User: The target is a serine O-acetyltransferase from the Terrabacteria group, possibly a single domain of it.

Target sequence: MNAIEHLIGFRNSIPKPFRRFITFLIQLYGADIPQTTQIGRNVRFPHNATGTVLHPNVVIKENCVIYQNVTIGRSDVEKPFTGDFELVIEEGCIVGAGAKILAAQGKPLHVGKKSMIGANAVLLCSTGDNEVWAGVPARKVGMRNQGN

Starting minibinder: NRLIERGLRRLERRIRELGLDDNPDVREMMRSFKQFIAVVVDNEGDPAEALRLERRTARLNRRARERAARDGDDDMLRRYRRLLDDDDFDRYQ

Predicted structure:
Amino acid sequence: MNAIEHLIGFRNSIPKPFRRFITFLIQLYGADIPQTTQIGRNVRFPHNATGTVLHPNVVIKENCVIYQNVTIGRSDVEKPFTGDFELVIEEGCIVGAGAKILAAQGKPLHVGKKSMIGANAVLLCSTGDNEVWAGVPARKVGMRNQGN
Amino acid sequence: NRLIERGLRRLERRIRELGLDDNPDVREMMRSFKQFIAVVVDNEGDPAEALRLERRTARLNRRARERAARDGDDDMLRRYRRLLDDDDFDRYQ
């Protein structure tokens, strides 16, 4: 486990000012991972999540791997935030370095279980399970094998 | 790192301002947390040690809460709850 993985794993077990200090440290590593972003068990962040930015309301389920320079958030940045925002990375997904996963409010986006999003891909819609998506804009390019 | 040290000093000051450093489990929790941070930010830090310190710090937090509740000291419970909701620390982050 690297420093970011330790810091994220510990945040929810301590009092609030300790949690905010940990979030400050995460920012010193060059990552923006808000306290409210829900991150499941055994989620990995290679390269200490350098350059990774996660929206406060994003949910990352267990056993995912989120590489560096990933952005997971809103596509409708010109509009005010209404709270009608749902973006879920289901369990066992791999999000490649530099990928952008962007949802508009009112249009839920789910990355299906055990899917892979290619490096530098721009994903603008939901995927099924066990799929491989790549490109700008991302398109389904294949299926993953069963298992890791 | 001077920023890390300044942040830890602010945290210690807040605990002292709330009078929570009279609680031995709070004092031990703060020590364990500082050790955890030192191991985690060290490029050569031992991941197993970081996990041990994380678990120890969480246990001490639970003990500090239980001690405050068991002792029946309404002022200590109130101060501990303020630590949980510390908005003043947020202004400096």
């Amino acid at each position: 486990m690297n420093a970011i993985e330790h810091l994220i794993g510990f945040r929810n077990s301590i009092p609030k000012p300790f949690r905010r200090f940990i979030t400050f440290l995460i920012q010193l590593y060059g990552a923006d991972i808000p306290q409210t972003t829900q991150i499941g068990r055994n989620v990995r962040f290679p390269h200490n999540a350098t350059g990774t930015v996660l929206h406060p309301n994003v949910v990352i389920k267990e056993n995912c791997v989120i590489y560096q320079n990933v952005t997971i958030g809103r596509s409708d940045v010109e509009k005010p935030f209404t709270g009608d925002f749902e973006l879920v990375i289901e369990e066992g997904c791999i999000v490649g370095a530099g990928a952008k996963i962007l949802a508009a409010q009112g249009k839920p986006l789910h990355v299906g279980k055990k899917s892979m999003i290619g490096a530098n891909a721009v994903l603008l819609c939901s995927t099924g399970d066990n799929e491989v998506w790549a490109g700008v804009p991302a398109r389904k390019v294949g299926m993953r094998n069963q298992g890791n | 790192n001077r920023l890390i040290e300044r942040g830890l000093r602010r945290l210690e000051r807040r605990i002292r301002e709330l009078g929570l450093d009279d609680n031995p489990d709070v004092r031990e929790m703060m020590r364990s947390f500082k050790q955890f941070i030192a191991v985690v930010v060290d490029n050569e830090g031992d991941p197993a040690e970081a996990l041990r310190l994380e678990r120890r710090t969480a246990r001490l937090n639970r003990r500090a809460r239980e001690r405050a509740a068991r002792d029946g000291d309404d002022d200590m419970l109130r101060r501990y709850r303020r630590l949980l909701d510390d908005d003043d620390f947020d202004r400096y982050q």

Reply: Every structure and effect described here is a computed prediction, with no experiment to confirm it.

User: What does Leu11Met do in the binder's first helix?

Reply: The modelled interface deteriorates. Leu11 rests against the target's Pro17 and Phe18, whereas methionine keeps Phe18 and trades Pro17 for Phe21. Elsewhere, binder Phe36 loses target His6, and binder Phe89 loses Pro17. Branched leucine may fit here better than a longer, more flexible chain.

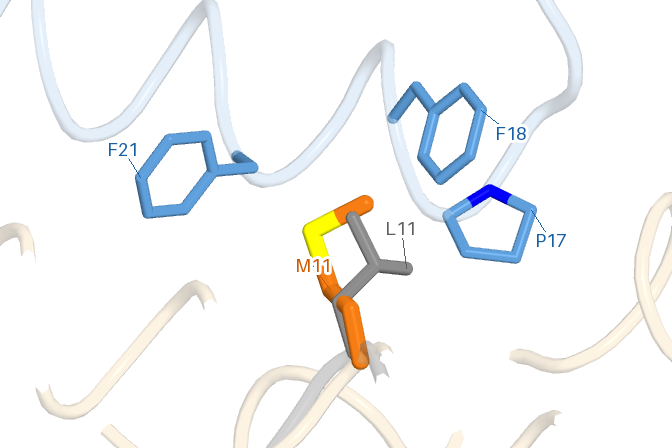
Leu11Met beside target Pro17, Phe18 and Phe21, with the old side chain gray, the new one orange and target residues blue. In every panel, a dashed line is a polar contact in that particular model; some don't hold up in repeat predictions, and the text doesn't count them.

User: What about Phe33Gln, in the second helix?

Reply: This mutant scores far below the running best, still the starting design. Phe33 lies among the target's Phe10, Phe18, Phe21 and Ile22, and with glutamine no reliable pose emerges. A polar amide is probably a poor replacement for a ring in such hydrophobic surroundings.

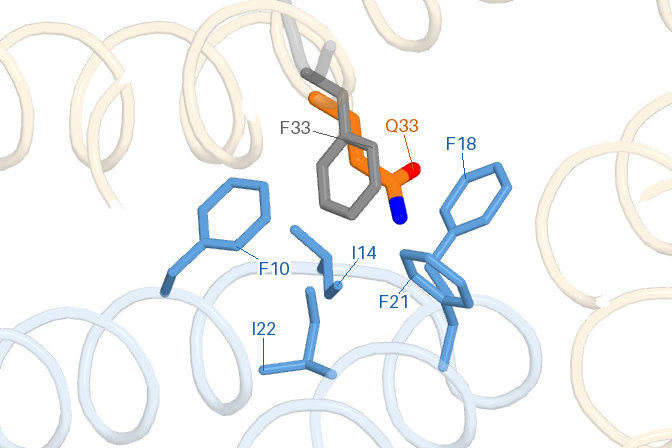
Phe33Gln with target Phe10, Ile14, Phe18, Phe21 and Ile22.

User: And Phe36Asn, a turn further along?

Reply: It scores about level with the running best, which stays in place. Phe36 touches target His6 and Phe10, while asparagine keeps only Phe10. Binder Leu51 also lets go of target Met1, and binder Phe89 of Pro17. Even so, this ring seems much more dispensable than Phe33.

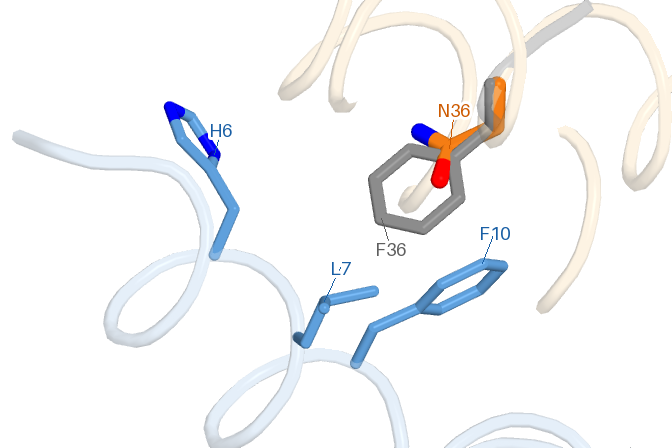
Phe36Asn with target His6, Leu7 and Phe10.

User: How does Glu54Val fare in the third helix?

Reply: It is predicted to impair binding. Both side chains lie against target Phe10, but contacts shift elsewhere. The binder's first helix gains target Phe21 and Phe24 while losing its Leu3–Leu28, Ile4–Leu25 and Ile15–Phe18 pairings, and binder Phe36 picks up target Ile22. That rearrangement may be costly, as may valine's low helix propensity.

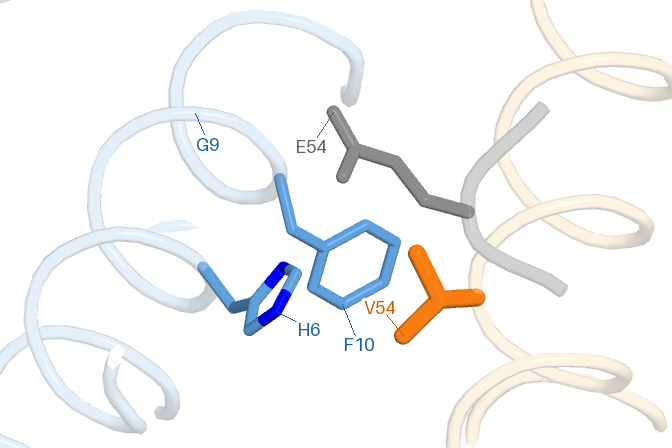
Glu54Val with target His6, Gly9 and Phe10.

User: What happens with Asp86Asn, in the loop before the binder's fifth helix?

Reply: The modelled interface holds roughly steady, and the substitution is not kept. Asp86 touches target Pro17 and makes a backbone hydrogen bond to Arg20; asparagine has no lasting contact, and binder Phe89 loses Pro17. New interactions may compensate: binder Val41 meets target Leu25, while binder Asn61 and Leu83 hydrogen-bond to the backbone of target Ser13 and Lys16, respectively.

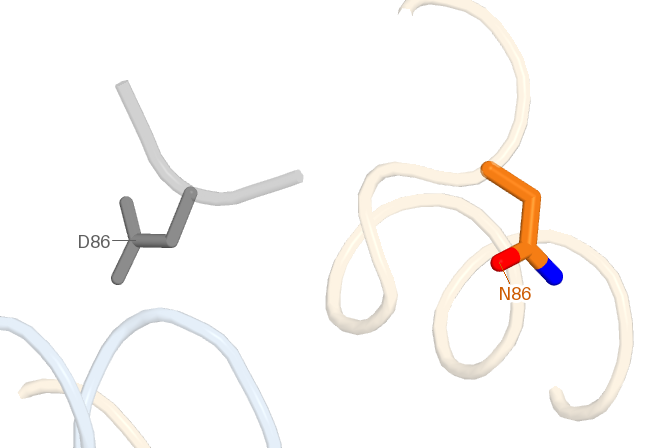
Asp86Asn, with the old binder laid onto the new pose and no target residue near enough to draw.

User: What does Met29His do in the second helix?

Reply: The modelled interface deteriorates sharply. Histidine touches target Phe18, just as methionine does. The binder-to-target pairings Leu51–Met1 and Phe89–Pro17 disappear, but they also vanish with the harmless Phe36Asn, so contacts do not explain the drop. Perhaps Phe18 favors a pliable, nonpolar neighbor over a polar ring.

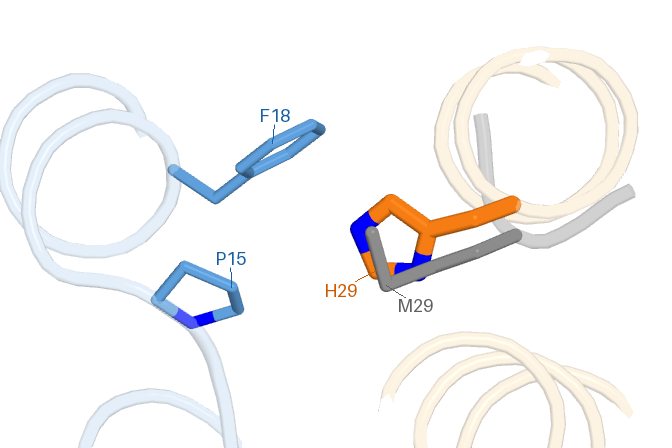
Met29His with target Pro15 and Phe18.

User: Suppose Val40Asp in the second helix is combined with Phe89Gly in the fifth?

Reply: The pair scores far below the running best. Val40 ordinarily meets target Ala3, His6 and Leu7, and Phe89 covers target Pro17 and Phe21, but the mutant has no dependable pose. Burying a charge or deleting a ring could each be damaging, and their effects cannot be separated.

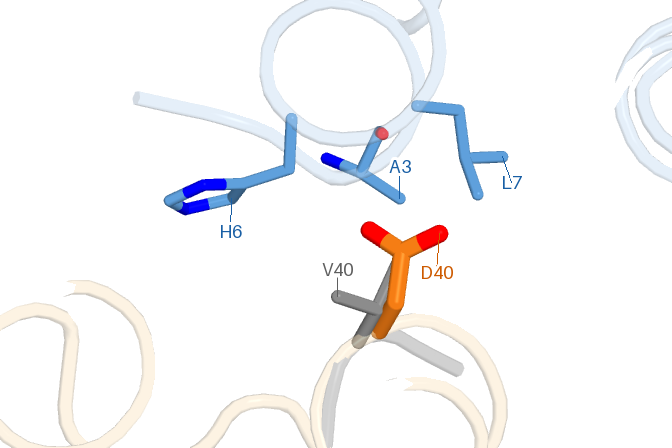
Val40Asp near target Ala3, His6 and Leu7, with the mutant laid onto the earlier design's pose.

User: What about Ile4Val, in the first helix?

Reply: Binding is predicted to be impaired. Valine still reaches target Leu25, as isoleucine does, and no other contact changes. With one carbon fewer, it may simply fill the space against that leucine less completely.

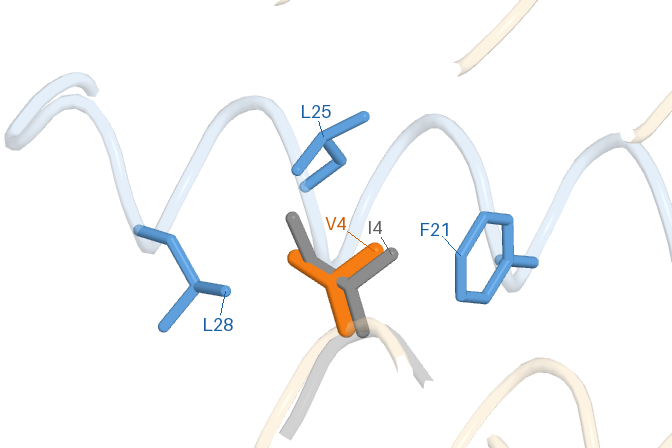
Ile4Val with target Phe21, Leu25 and Leu28.

User: And Glu54Phe with Ala68Leu, both in the third helix?

Reply: The modelled interface deteriorates severely. Glu54 sits against target Phe10 and Ala68 has no stable target contact; with both replaced, the binder cannot be placed with confidence. The ring might crowd the interface, or leucine might disturb the binder's fold. Neither mutant that replaces Glu54 with a hydrophobic residue helps, though this one does not isolate the cause.

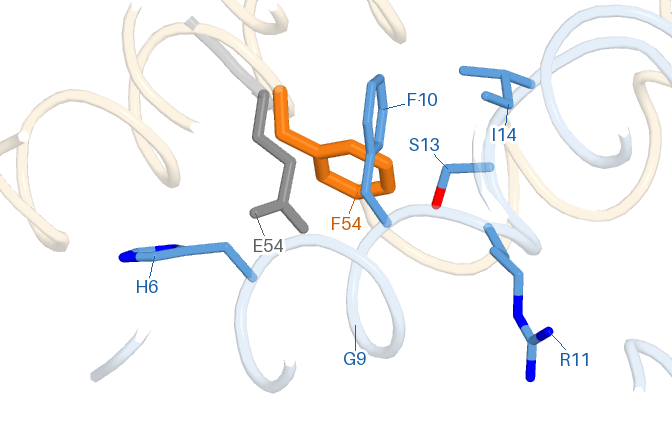
Glu54Phe near target His6, Gly9, Phe10, Arg11, Ser13 and Ile14, with the mutant laid onto the earlier design's pose.

User: How about Ile15Leu in the first helix with Ala58Ile in the third?

Reply: This mutant scores above the running best and replaces it, so both substitutions carry forward. Leu15 keeps isoleucine's contact with target Phe18. Ala58 only grazes target Phe10 and Ser13, whereas isoleucine settles against both. Filling that gap is a plausible explanation, but neither substitution is tested alone.

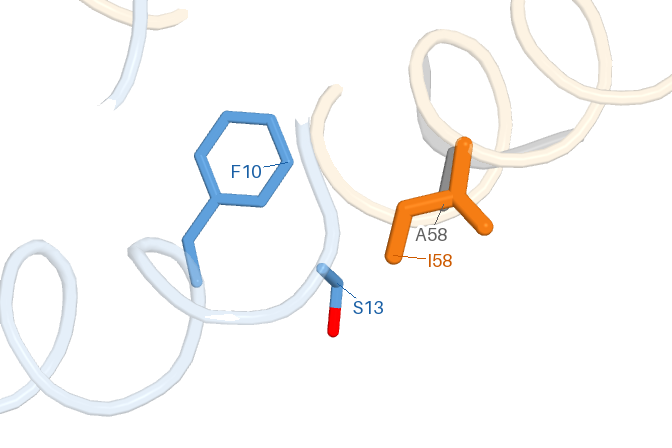
Ala58Ile with target Phe10 and Ser13.

User: What does Phe36Gln do on that background?

Reply: Predicted binding is essentially unchanged, so Phe36 stays. Like asparagine, glutamine keeps target Phe10 and gives up His6. Meanwhile, binder Arg14 takes up target Pro17 as binder Phe89 leaves it. The tolerance of both amides suggests that this position does not need an aromatic ring.

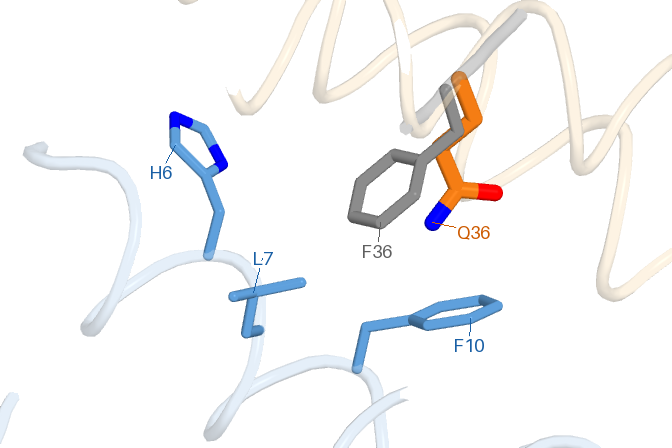
Phe36Gln with target His6, Leu7 and Phe10.

User: And Asp90Asn, in the fifth helix?

Reply: It scores below the running best. Asp90 forms a salt bridge with target Arg20, while asparagine makes no persistent contact. Because the two side chains are so alike in size, the lost negative charge is the likely reason.

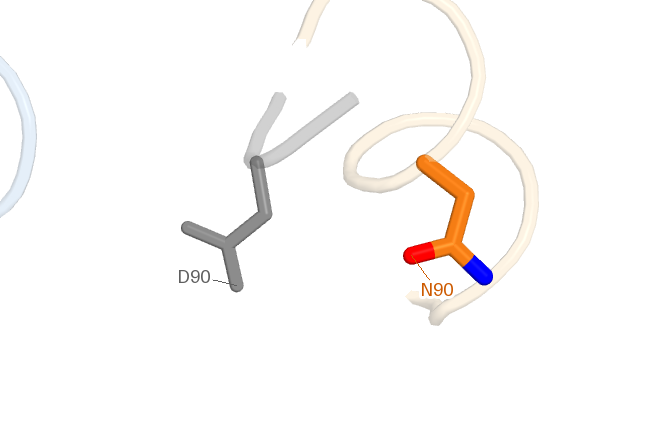
Asp90Asn, with the old binder laid onto the new pose and no target residue near enough to draw.

User: What comes of Met30Arg, in the second helix?

Reply: It is predicted to impair binding greatly. Met30 leans on target Phe18, and with arginine the binding pose becomes uncertain. A charged group probably sits badly among the nonpolar side chains around that ring, echoing the result for Met29His.

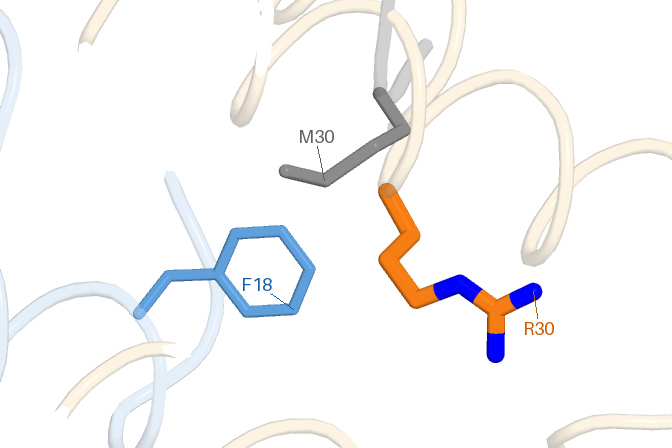
Met30Arg with target Phe18.

User: What about Gly45Ile, in the loop between the second and third helices?

Reply: The modelled interface improves, and this mutant becomes the running best. Glycine has no regular contact, but isoleucine reaches target Asn2, Ala3 and His6. Binder Leu51 loses target Met1 and His6, yet the new packing near the target's N-terminus appears to outweigh that.

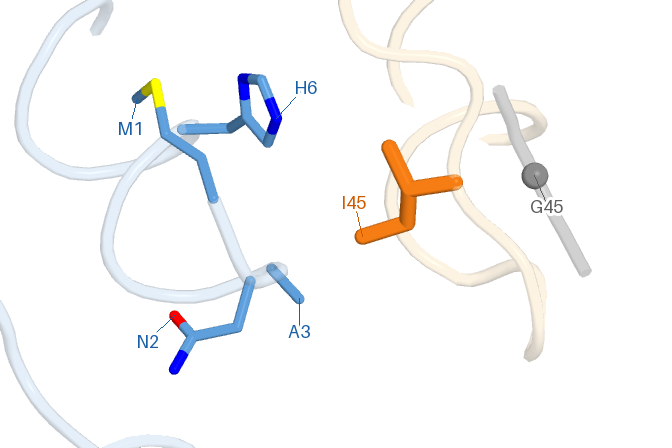
Gly45Ile with target Met1, Asn2, Ala3 and His6.

User: And Leu8Tyr in the first helix with Ala50His in the third?

Reply: Together they score far below the running best. Leu8 nestles against target Phe21 and Ala50 against target His6, but the mutant finds no convincing pose. Both substitutions add bulk and polarity at existing contacts, so crowding is plausible, although either or both could be responsible.

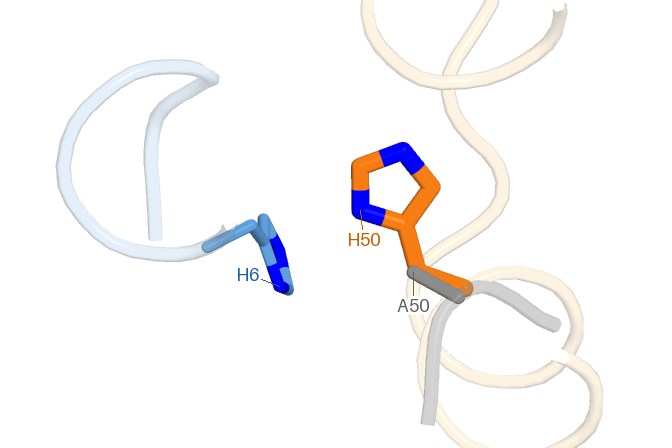
Ala50His with target His6.

User: What does Pro47Asp do at the start of the third helix?

Reply: It is predicted to improve binding and is kept. Proline only brushes target His6. Aspartate lies against both Met1 and His6, hydrogen-bonding to the backbone of Met1 and to His6. Its carboxylate offers acceptors that proline's side chain lacks, which probably helps secure this end of the target.

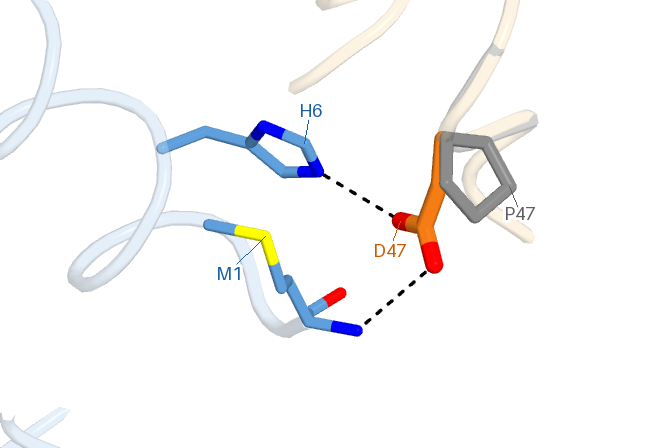
Pro47Asp with target Met1 and His6.

User: Which design comes out best overall?

Reply: The one carrying Ile15Leu, Gly45Ile, Pro47Asp and Ala58Ile. It scores far above the starting design, and its interface is predicted with confidence.

Final sequence: NRLIERGLRRLERRLRELGLDDNPDVREMMRSFKQFIAVVVDNEIDDAEALRLERRTIRLNRRARERAARDGDDDMLRRYRRLLDDDDFDRYQ

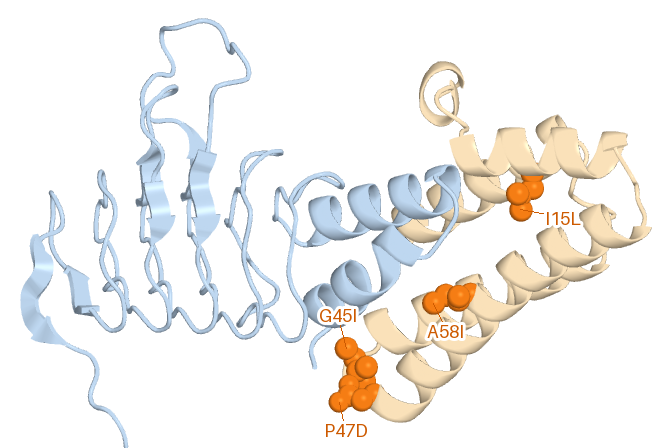
The whole final complex, with the target pale blue, the binder pale orange and side chains that differ from the start as orange spheres.

User: So what does this target want from a binder?

Reply: The predictions favor nonpolar coverage of the helical surface formed by target Phe10, Pro17, Phe18, Phe21, Ile22 and Leu25. At its center they favor the ring of binder Phe33, with Met29, Met30, Leu11 and Leu15 around target Phe18. Binder Leu8 and Ile37 cover Phe21, and Ile4 suits Leu25 better than the smaller valine does.

Around that core, they favor side chains that reach neglected surface: binder Ile45 against target Asn2, Ala3 and His6, and Asp47 hydrogen-bonding to Met1 and His6. Binder Ile58 against target Phe10 and Ser13 also looks useful, though its support is shared with Leu15.

Negative charge near target Arg20 appears helpful. Neutralizing binder Asp90 hurts, although in the final model it is Asp87 that forms salt bridges with target Lys16 and Arg20. Binder positions 36 and 86 tolerate the amides tried.

The predictions argue against polar or charged replacements at binder positions 29, 30 and 33, methionine at 11, and valine in place of Glu54. With less certainty, since these substitutions appear only in pairs, they also discourage charging Val40, removing the ring of Phe89, or putting bulky rings at positions 8, 50 and 54.